# Reshaping a nanobody against a Kribbella recombinase

The target is a resolvase/invertase-type recombinase catalytic domain-containing protein from Kribbella, possibly just one domain of it. The binder is a 122-residue nanobody (VHH).

Target sequence: MTSSELYGFLHEDAFTSARQADDARSRMAAFAERWDFRLTKVYAEVGGNASSAFEQLREAVNEHGVPVVVHSAAHLAPYGDVRTILNELEEPSGLPVMASEAY

Starting nanobody: QVQLQESGGGLVQAGGSLRLSCAVSGSTLKRYPMDWYRQAPGKQRELVASLFLERRIKYADSVKGRFTITRDNAKNTVYLQMNSLKPEDTAVYYCHAIKLRATEGALANDYWGQGTQVTVSS

Computed backbone of the complex, before any changes:
Amino acid sequence: MTSSELYGFLHEDAFTSARQADDARSRMAAFAERWDFRLTKVYAEVGGNASSAFEQLREAVNEHGVPVVVHSAAHLAPYGDVRTILNELEEPSGLPVMASEAY
Amino acid sequence: QVQLQESGGGLVQAGGSLRLSCAVSGSTLKRYPMDWYRQAPGKQRELVASLFLERRIKYADSVKGRFTITRDNAKNTVYLQMNSLKPEDTAVYYCHAIKLRATEGALANDYWGQGTQVTVSS
């Protein structure tokens, strides 16, 4: 049985240390494994580049219809209304945007 | 407030069958991955079966081919059909739900039922 793809998104500037960011990535990978997804790409917003990773995620989701896991919905807040963004990201795949932070 | 209530446990002879039920209240079942876990005395809780929405089902190797997880959205209930039961299946069985969707101001939460005892005699 072939696992479906999953894209990840997180905002690295939201963490106080590289270790916290690495832990978040590890949680995201563990989340994907638990639910039988292949986490094929993690879009990470890093230092001063407030929207380029998010825009790349949006374009990839619209083009490929791959579902999304975020570290936290709070990481979407810089880009607009979170509910609107969640709905936009969910539409191409038909699956909810999932969160890994409590995993 | 999401609540889970298991039922259907009991005493059964080896080779027998039981069906466990997990009724969900306070939300719709569709929004949650649902798991069955079990815990035998003195052992760690282990995953038995997992149902992701309507599509992805996983089983522990020890129960593959004998146990089937299903759901009934109209009754808001998840089932675990247990066939060909063995004494080593004796445990308290727990229903577990994980909130899936990332939502504004909410973190992923998990919810546990109270557990139901399954005892398989030889």
């Amino acid at each position: 049985m072939t696992s479906s793809e999953l894209y990840g998104f997180l905002h690295e500037d939201a963490f106080t240390s590289a270790r916290q960011a690495d832990d978040a990535r590890s949680r995201m990978a563990a989340f994907a494994e638990r639910w039988d997804f292949r986490l094929t790409k993690v879009y990470a917003e890093v230092g001063g580049n407030a929207s380029s990773a998010f825009e790349q995620l949006r374009e990839a989701v619209n083009e490929h219809g791959v579902p999304v896991v975020v570290h936290s919905a709070a990481h979407l807040a810089p880009y607009g209304d979170v509910r609107t963004i969640l709905n936009e990201l969910e539409e191409p795949s038909g699956l909810p945007v999932m969160a890994s932070e409590a995993y | 407030q999401v609540q889970l209530q298991e039922s259907g446990g009991g005493l059964v002879q080896a080779g027998g069958s039981l069906r466990l039920s997990c009724a969900v209240s306070g939300s719709t079942l569709k929004r949650y991955p649902m798991d069955w876990y079990r815990q035998a005395p003195g052992k760690q809780r282990e995953l038995v079966a997992s149902l992701f929405l309507e599509r992805r089902i996983k089983y522990a190797d020890s129960v593959k081919g004998r146990f089937t997880i299903t759901r009934d959205n109209a009754k808001n209930t998840v089932y675990l059909q247990m066939n060909s039961l063995k004494p080593e299946d004796t445990a308290v069985y727990y229903c577990h739900a994980i909130k899936l969707r990332a939502t504004e101001g909410a973190l992923a939460n998990d919810y546990w039922g109270q557990g139901t005892q399954v005892t398989v005699s030889s």

The target's site combines helical residues, including Phe31, Trp35, Leu86 and Glu90, with loop residues such as Asp36, Phe37, Leu95 to Ala99, and Tyr103. Numbering is sequential along each chain and follows no antibody scheme.

Nothing here has been measured: structures and effects on binding are all computed predictions. Each design is built on and compared with the best so far, called the parent. The first parent is the starting nanobody, which cannot be placed reliably on the target.

## Design 1: p.Arg56Tyr, p.Arg101Gly

Problem: What happens when arginines in CDR2 and CDR3 become tyrosine and glycine?

Solution: The design is a poorer predicted binder, so the parent stays. Two positive charges disappear, but neither nanobody has a trustworthy pose from which to explain the result.

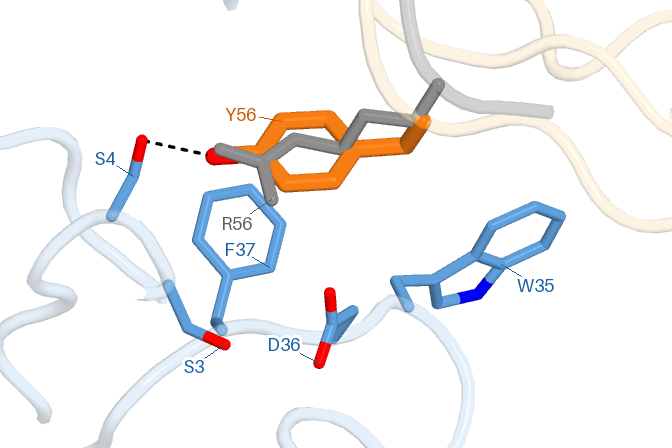
Binder p.Arg56Tyr, with the old side chain gray, the new one orange, and target residues including Ser4, Trp35 and Asp36 blue. Dashes in these pictures mark polar contacts in a single prediction; the description keeps to bonds found in a majority of the models.

## Design 2: p.Phe52Tyr, p.Arg56Tyr, p.Ala102Lys

Problem: How do two CDR2 tyrosines and a CDR3 lysine fare?

Solution: They are predicted to destabilize the complex and are dropped. The binder gains hydroxyl groups and moves a positive charge between loops, but its placement remains too uncertain to interpret.

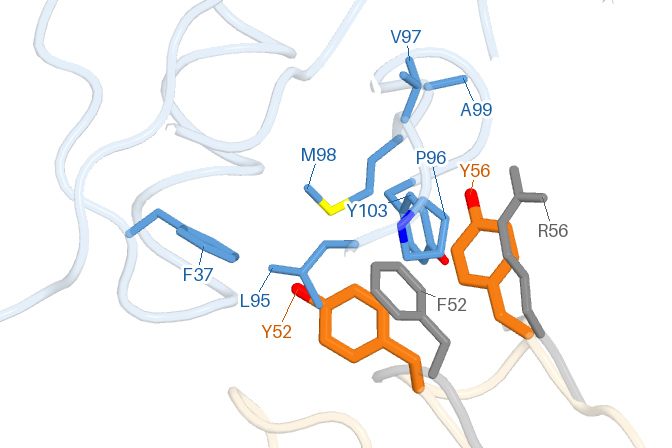
Binder p.Arg56Tyr and p.Phe52Tyr with target Phe37, Pro96 and Met98, the parent overlaid on the new pose.

## Design 3: p.Thr103Trp, p.Glu104Leu

Problem: What follows when two polar CDR3 residues become hydrophobic?

Solution: A poorer predicted binder results, and the parent is retained. Nonpolar surface generally pays off only when it fits against a partner, and no dependable pose emerges to show such a fit.

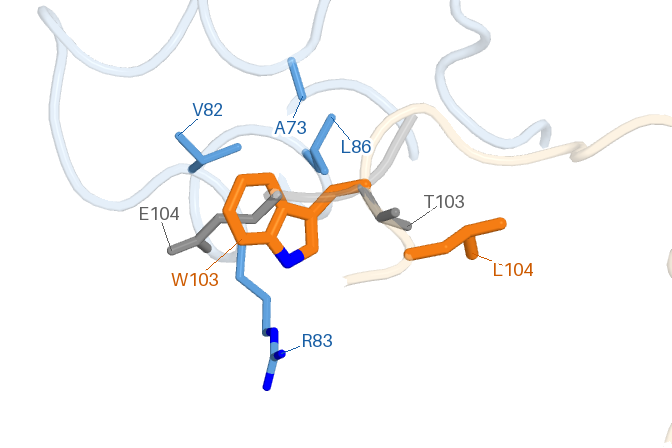
Binder p.Thr103Trp and p.Glu104Leu with target Ala73, Val82, Arg83 and Leu86.

## Design 4: p.Arg56Tyr, p.Leu100Tyr, p.Arg101Lys

Problem: What do tyrosines in CDR2 and CDR3 do alongside an arginine-to-lysine swap?

Solution: This combination is predicted to destabilize the complex and is set aside. It adds aromatic bulk and keeps the charge at binder position 101, but there are no reliable contacts to explain the outcome.

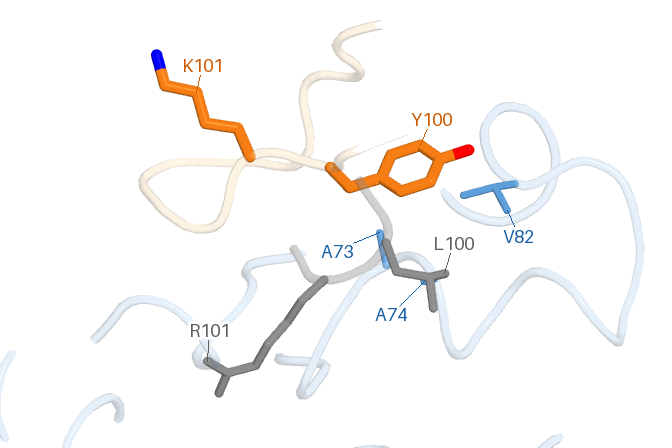
Binder p.Leu100Tyr and p.Arg101Lys with target Ala73, Ala74 and Val82, the parent overlaid on the new pose.

## Design 5: p.Glu54Asn, p.Asn109Arg

Problem: What if CDR2 loses a negative charge and CDR3 gains a positive one?

Solution: The design is a far better predicted binder and becomes the parent. A credible pose appears, in which binder Asn54 hydrogen-bonds to the backbone and side chain of target Asp36 and rests against target Phe37. Binder Arg109 lies against target Ala102 and Tyr103. The old glutamate may have been repelled by Asp36, to which a neutral amide can donate hydrogen bonds, although either mutation could account for the gain.

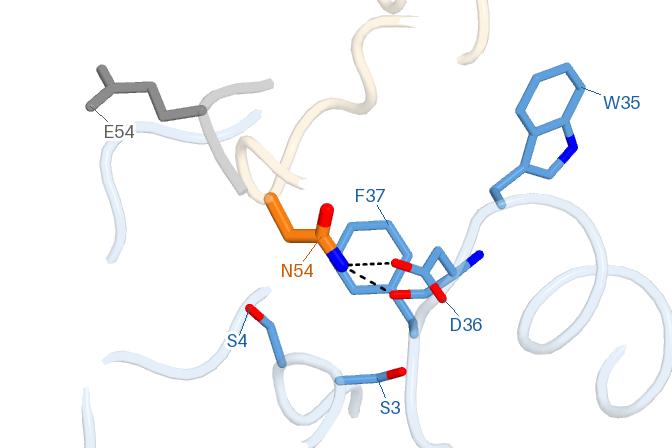
Binder p.Glu54Asn with target Trp35, Asp36 and Phe37, the parent overlaid on the new pose.

## Design 6: p.Phe52Ser, p.Ala102Met, p.Arg109Lys

Problem: How does serine in CDR2 combine with methionine and lysine in CDR3?

Solution: The three are predicted to destabilize the complex greatly and are discarded. In the parent, binder Phe52 meets target Trp35 and Asp36, while binder Ala102 pairs its backbone with target Val97 and touches target Ala99. These contacts, and those of binder Arg109, become uncertain along with the whole pose. Losing the ring, crowding the backbone pairing or removing arginine's flat guanidinium group could each contribute.

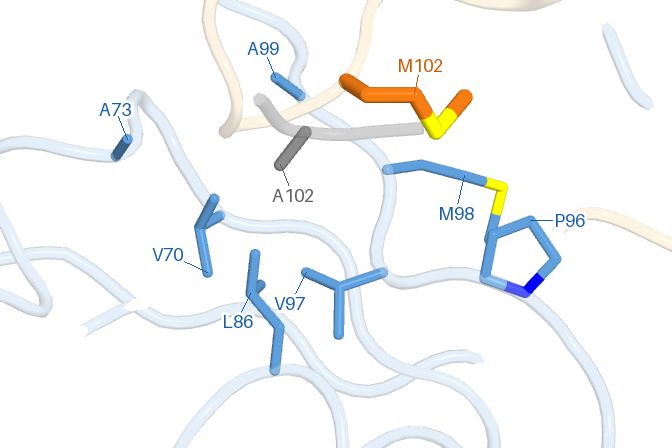
Binder p.Ala102Met with target Ala73, Leu86, Val97 and Ala99.

## Design 7: p.Pro33Ala, p.Lys99Asn

Problem: What comes of replacing a CDR1 proline and a CDR3 lysine with smaller residues?

Solution: The pair is predicted to stabilize the complex and is carried forward. Binder Ala33 keeps the proline's contact with target Trp35, while binder Asn99 gives up the lysine's faint touch on target Tyr103. Elsewhere, target Asp36 gains a salt bridge from binder Lys58 and loses its side-chain hydrogen bond with binder Asn54, and binder Arg109 leaves target Ala102. The benefit may be indirect, arising from how the loops settle.

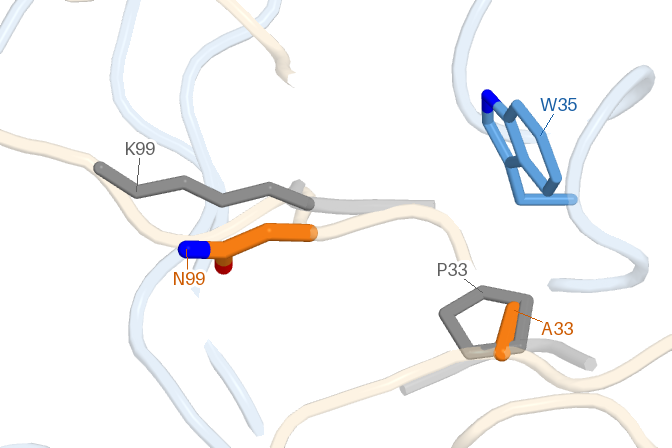
Binder p.Pro33Ala and p.Lys99Asn with target Trp35.

## Design 8: p.Arg55Leu, p.Leu100Gly, p.Thr103Ile

Problem: What if CDR2 gains a leucine while CDR3 takes glycine and isoleucine?

Solution: This is a much poorer predicted binder, and the parent stands. Binder Leu100 had nestled among target Phe31, Trp35, Met98 and Tyr103, whereas binder Arg55 had no lasting contact and Thr103 only grazed target Ala73. Now no pose is dependable. Emptying that hydrophobic cluster is the likeliest cause, though it is not tested alone.

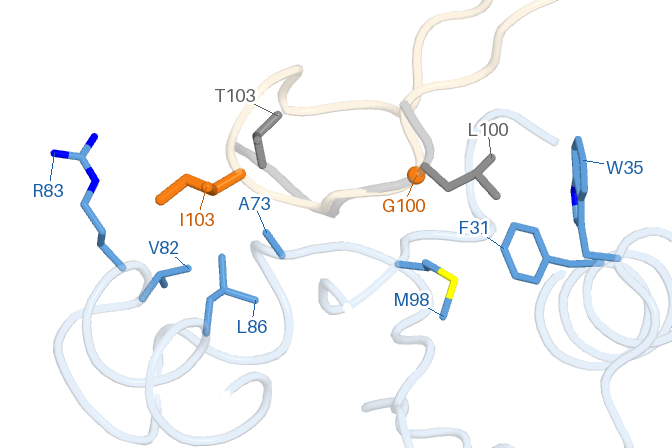
Binder p.Leu100Gly and p.Thr103Ile with target Phe31, Trp35, Ala73 and Met98.

## Design 9: p.Ile98Val, p.Leu107Gly

Problem: What is the effect of trimming two hydrophobic CDR3 residues?

Solution: The result is a better predicted binder and the new parent. Binder Val98 keeps the isoleucine's contact with target Trp35 and also reaches target Tyr103, perhaps because a smaller side chain allows a closer approach. Binder position 107 has no consistent partner before or after. Binder Arg109 regains target Ala102, while binder Leu53 loses target Pro96.

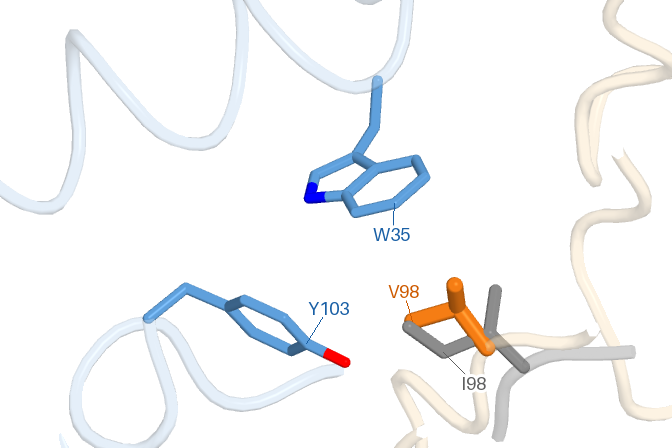
Binder p.Ile98Val with target Trp35 and Tyr103.

## Design 10: p.Phe52Leu, p.Arg56His

Problem: How does CDR2 respond to leucine for phenylalanine and histidine for arginine?

Solution: These mutations are predicted to destabilize the complex severely, and neither is kept. Binder Leu52 still touches target Asp36 but loses Trp35. Binder Arg56 had contacted target Ser4 and formed a salt bridge with Asp36; histidine instead touches target Met1 and hydrogen-bonds to Asp36. A new contact between binder Thr103 and target Leu86 apparently cannot offset the lost aromatic packing and charge pairing.

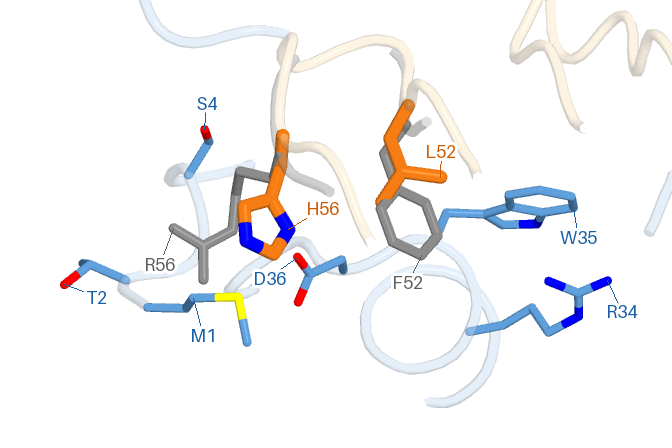
Binder p.Arg56His and p.Phe52Leu with target Met1, Ser4, Trp35 and Asp36.

## Design 11: p.Leu100Ile, p.Thr103Tyr

Problem: What happens when a CDR3 leucine becomes its isomer and a threonine becomes aromatic?

Solution: The design is a far poorer predicted binder, leaving the parent in place. Binder Ile100 keeps most of leucine's contacts, including the backbone hydrogen bond with target Ala99, but loses target Tyr103. The binder's new tyrosine, like the threonine, only brushes target Ala73. The pose shifts, and binder Asn54 loses its bond to the target Asp36 backbone. Isoleucine's branching nearer the backbone, or tyrosine's bulk, may drive that movement.

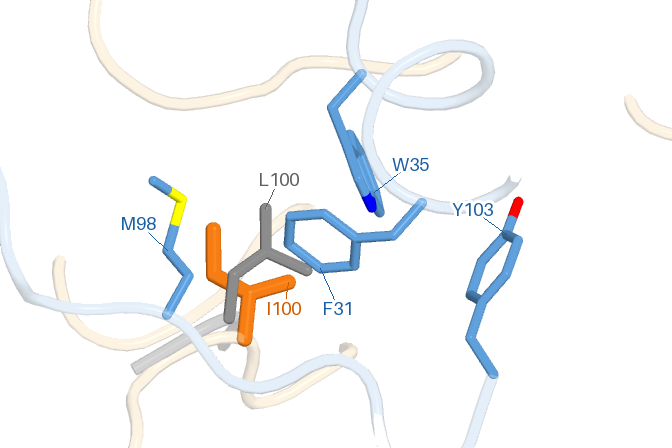
Binder p.Leu100Ile with target Phe31, Trp35, Met98 and Tyr103.

## Design 12: p.Arg55Leu, p.Lys58Asn, p.Arg101Leu

Problem: What follows from neutralizing three basic residues across CDR2 and CDR3?

Solution: Doing so is predicted to destabilize the complex strongly, so the parent remains. Salt bridges vanish between binder Lys58 and target Asp36 and between binder Arg101 and target Glu90, although binder Leu101 still meets target Pro96. Binder position 55 exchanges one marginal contact for another, and the pose moves. The acidic target residues seem to need positive partners.

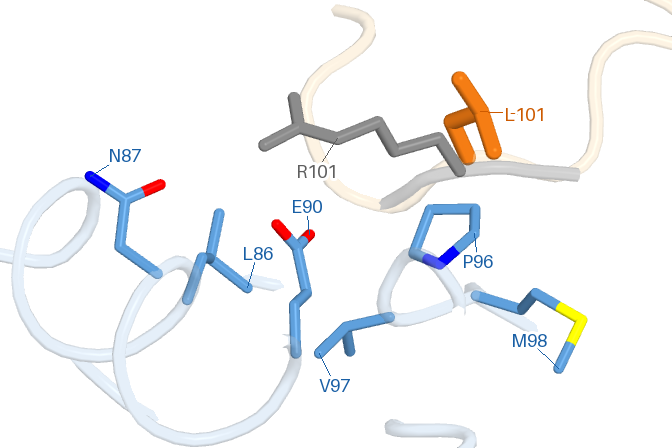
Binder p.Arg101Leu with target Leu86, Glu90 and Pro96.

## Design 13: p.Phe52Tyr, p.Leu53Tyr

Problem: How do adjacent tyrosines fare in CDR2?

Solution: They make a much poorer predicted binder and are dropped. Binder Tyr53 adds target Pro96 to the leucine's contact with target Met98, but binder Tyr52 loses target Trp35 and binder Arg56 leaves target Ser4. The extra hydroxyl or the bulkier neighbor may push the ring at position 52 out of place.

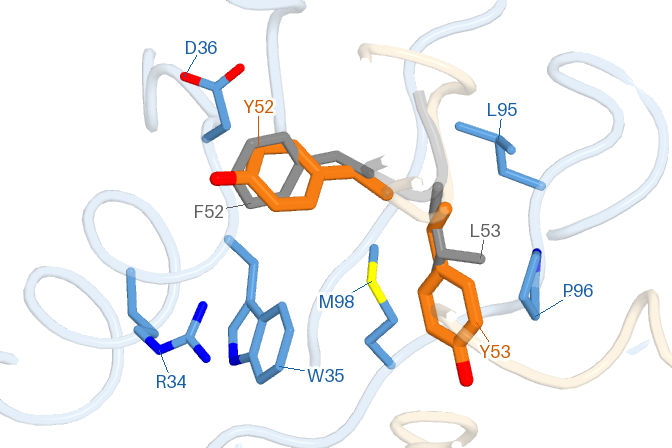
Binder p.Phe52Tyr and p.Leu53Tyr with target Trp35, Asp36, Pro96 and Met98.

## Design 14: p.Asn54Asp, p.Arg55Thr, p.Leu100Gln

Problem: What do aspartate and threonine in CDR2 do together with glutamine in CDR3?

Solution: They are predicted to destabilize the complex and are not adopted. Binder Asp54 loses the asparagine's hold on target Asp36 and Phe37, consistent with repulsion between acids. Binder Gln100 merely skims target Val97 to Ala99, suggesting that a polar amide is ill suited to leucine's hydrophobic niche. Binder Thr55 gives up only a glancing contact with target Thr2.

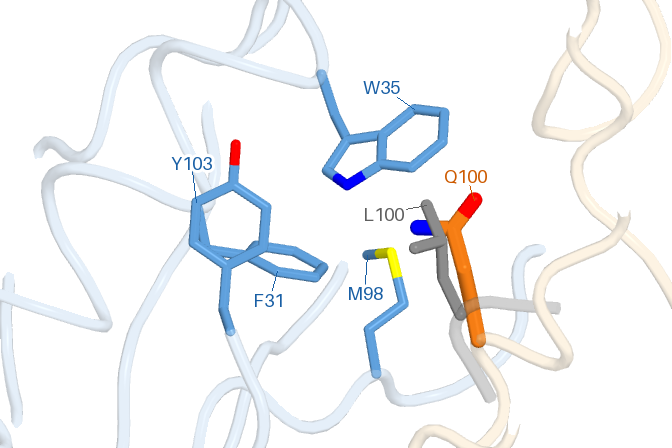
Binder p.Leu100Gln with target Phe31, Trp35, Met98 and Tyr103.

## Design 15: p.Arg31Asn, p.Ala102Val, p.Asp110Glu

Problem: What if CDR1 takes an asparagine while two CDR3 side chains grow slightly?

Solution: A better predicted binder emerges and replaces the parent. Binder Val102 keeps alanine's backbone bond with target Val97 and extends its packing to target Ala73, Leu86 and Met98, plausibly filling spare nonpolar space. Binder Asn31 and Leu53 both gain contact with target Pro96, while binder position 110 remains unengaged. Binder Leu100 loses its backbone bond with target Ala99. Valine offers the clearest explanation, but its share of the gain is not isolated.

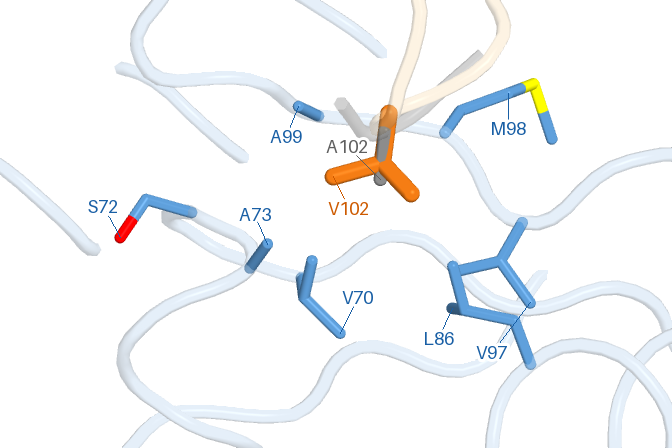
Binder p.Ala102Val with target Ala73, Leu86, Val97, Met98 and Ala99.

## Design 16: p.Leu53Lys, p.Arg101Gln

Problem: What comes of adding a positive charge to CDR2 and removing one from CDR3?

Solution: The exchange is predicted to destabilize the complex greatly and is rejected. In the parent, binder Leu53 lies against target Pro96 and Met98, and binder Arg101 pairs with target Glu90. The new design cannot be placed reliably. Since net charge is unchanged, the location of the charges, or the lost nonpolar packing, probably matters.

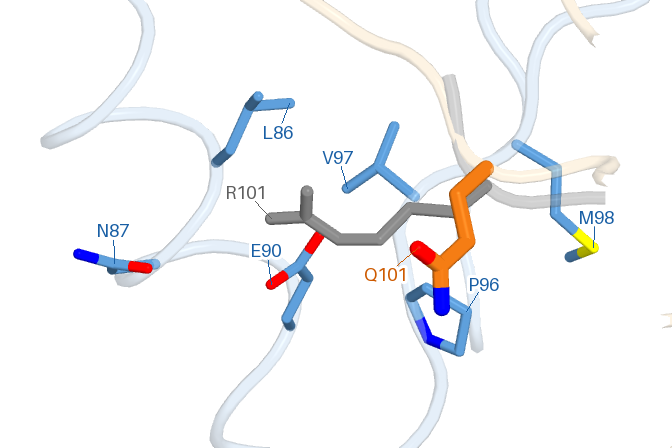
Binder p.Arg101Gln with target Leu86, Glu90 and Pro96.

## Design 17: p.Lys30Arg, p.Tyr32Asn, p.Ala106Gly

Problem: How do arginine and asparagine in CDR1 combine with glycine in CDR3?

Solution: Predicted binding is essentially unchanged, and the parent is kept. Binder Arg30 brushes target Gly94 and Pro96, where lysine brushed only Pro96, and binder positions 32 and 106 have no persistent contacts either way. These peripheral positions seem tolerant, although binder Leu53 loses target Met98.

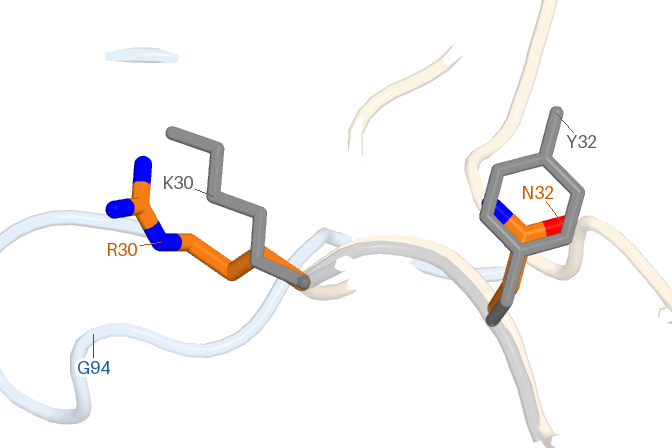
Binder p.Lys30Arg and p.Tyr32Asn with target Gly94.

## What the target wants from a binder

Design 15 is the best overall, a far better predicted binder than the start, with a confidently modelled interface. It carries p.Arg31Asn, p.Pro33Ala, p.Glu54Asn, p.Ile98Val, p.Lys99Asn, p.Ala102Val, p.Leu107Gly, p.Asn109Arg and p.Asp110Glu.

Final nanobody: QVQLQESGGGLVQAGGSLRLSCAVSGSTLKNYAMDWYRQAPGKQRELVASLFLNRRIKYADSVKGRFTITRDNAKNTVYLQMNSLKPEDTAVYYCHAVNLRVTEGAGAREYWGQGTQVTVSS

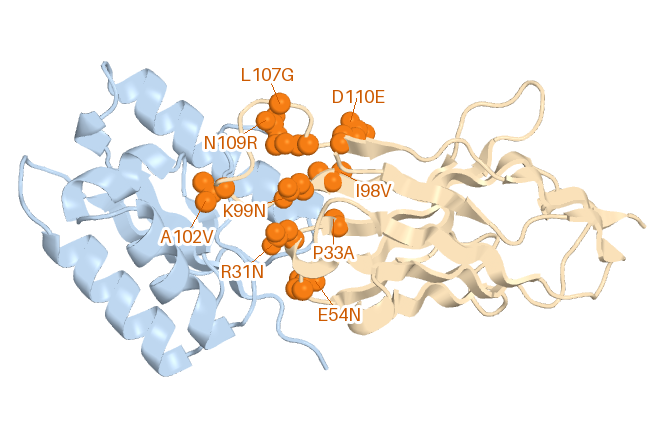
The whole final complex, with the target pale blue, the binder pale orange and side chains that differ from the start as orange spheres.

Because mutations always come in groups, preferences at single positions are inferences. The predictions favor a closely fitted hydrophobic center: binder Leu100 among target Phe31, Trp35, Met98 and Tyr103, with binder Phe52, Ala33 and Val98 also against Trp35. They favor modest nonpolar side chains nearby, with binder Val102 pairing its backbone with target Val97, and binder Leu53 covering target Pro96 and Met98.

Around that center, they favor positive partners for the target's acids: binder Arg56 and Lys58 for Asp36, and binder Arg101 for Glu90. A neutral amide at binder position 54 suits the target Asp36 backbone, and binder Arg109 supplies a long side chain against target Ala102 and Tyr103.

The predictions disfavor designs that put an acid at binder position 54, remove those salt bridges, or replace binder Phe52 or Leu100, even with close relatives. Long side chains at binder position 102 and bulkier ones at binder position 103 likewise appear only in poorer predicted binders.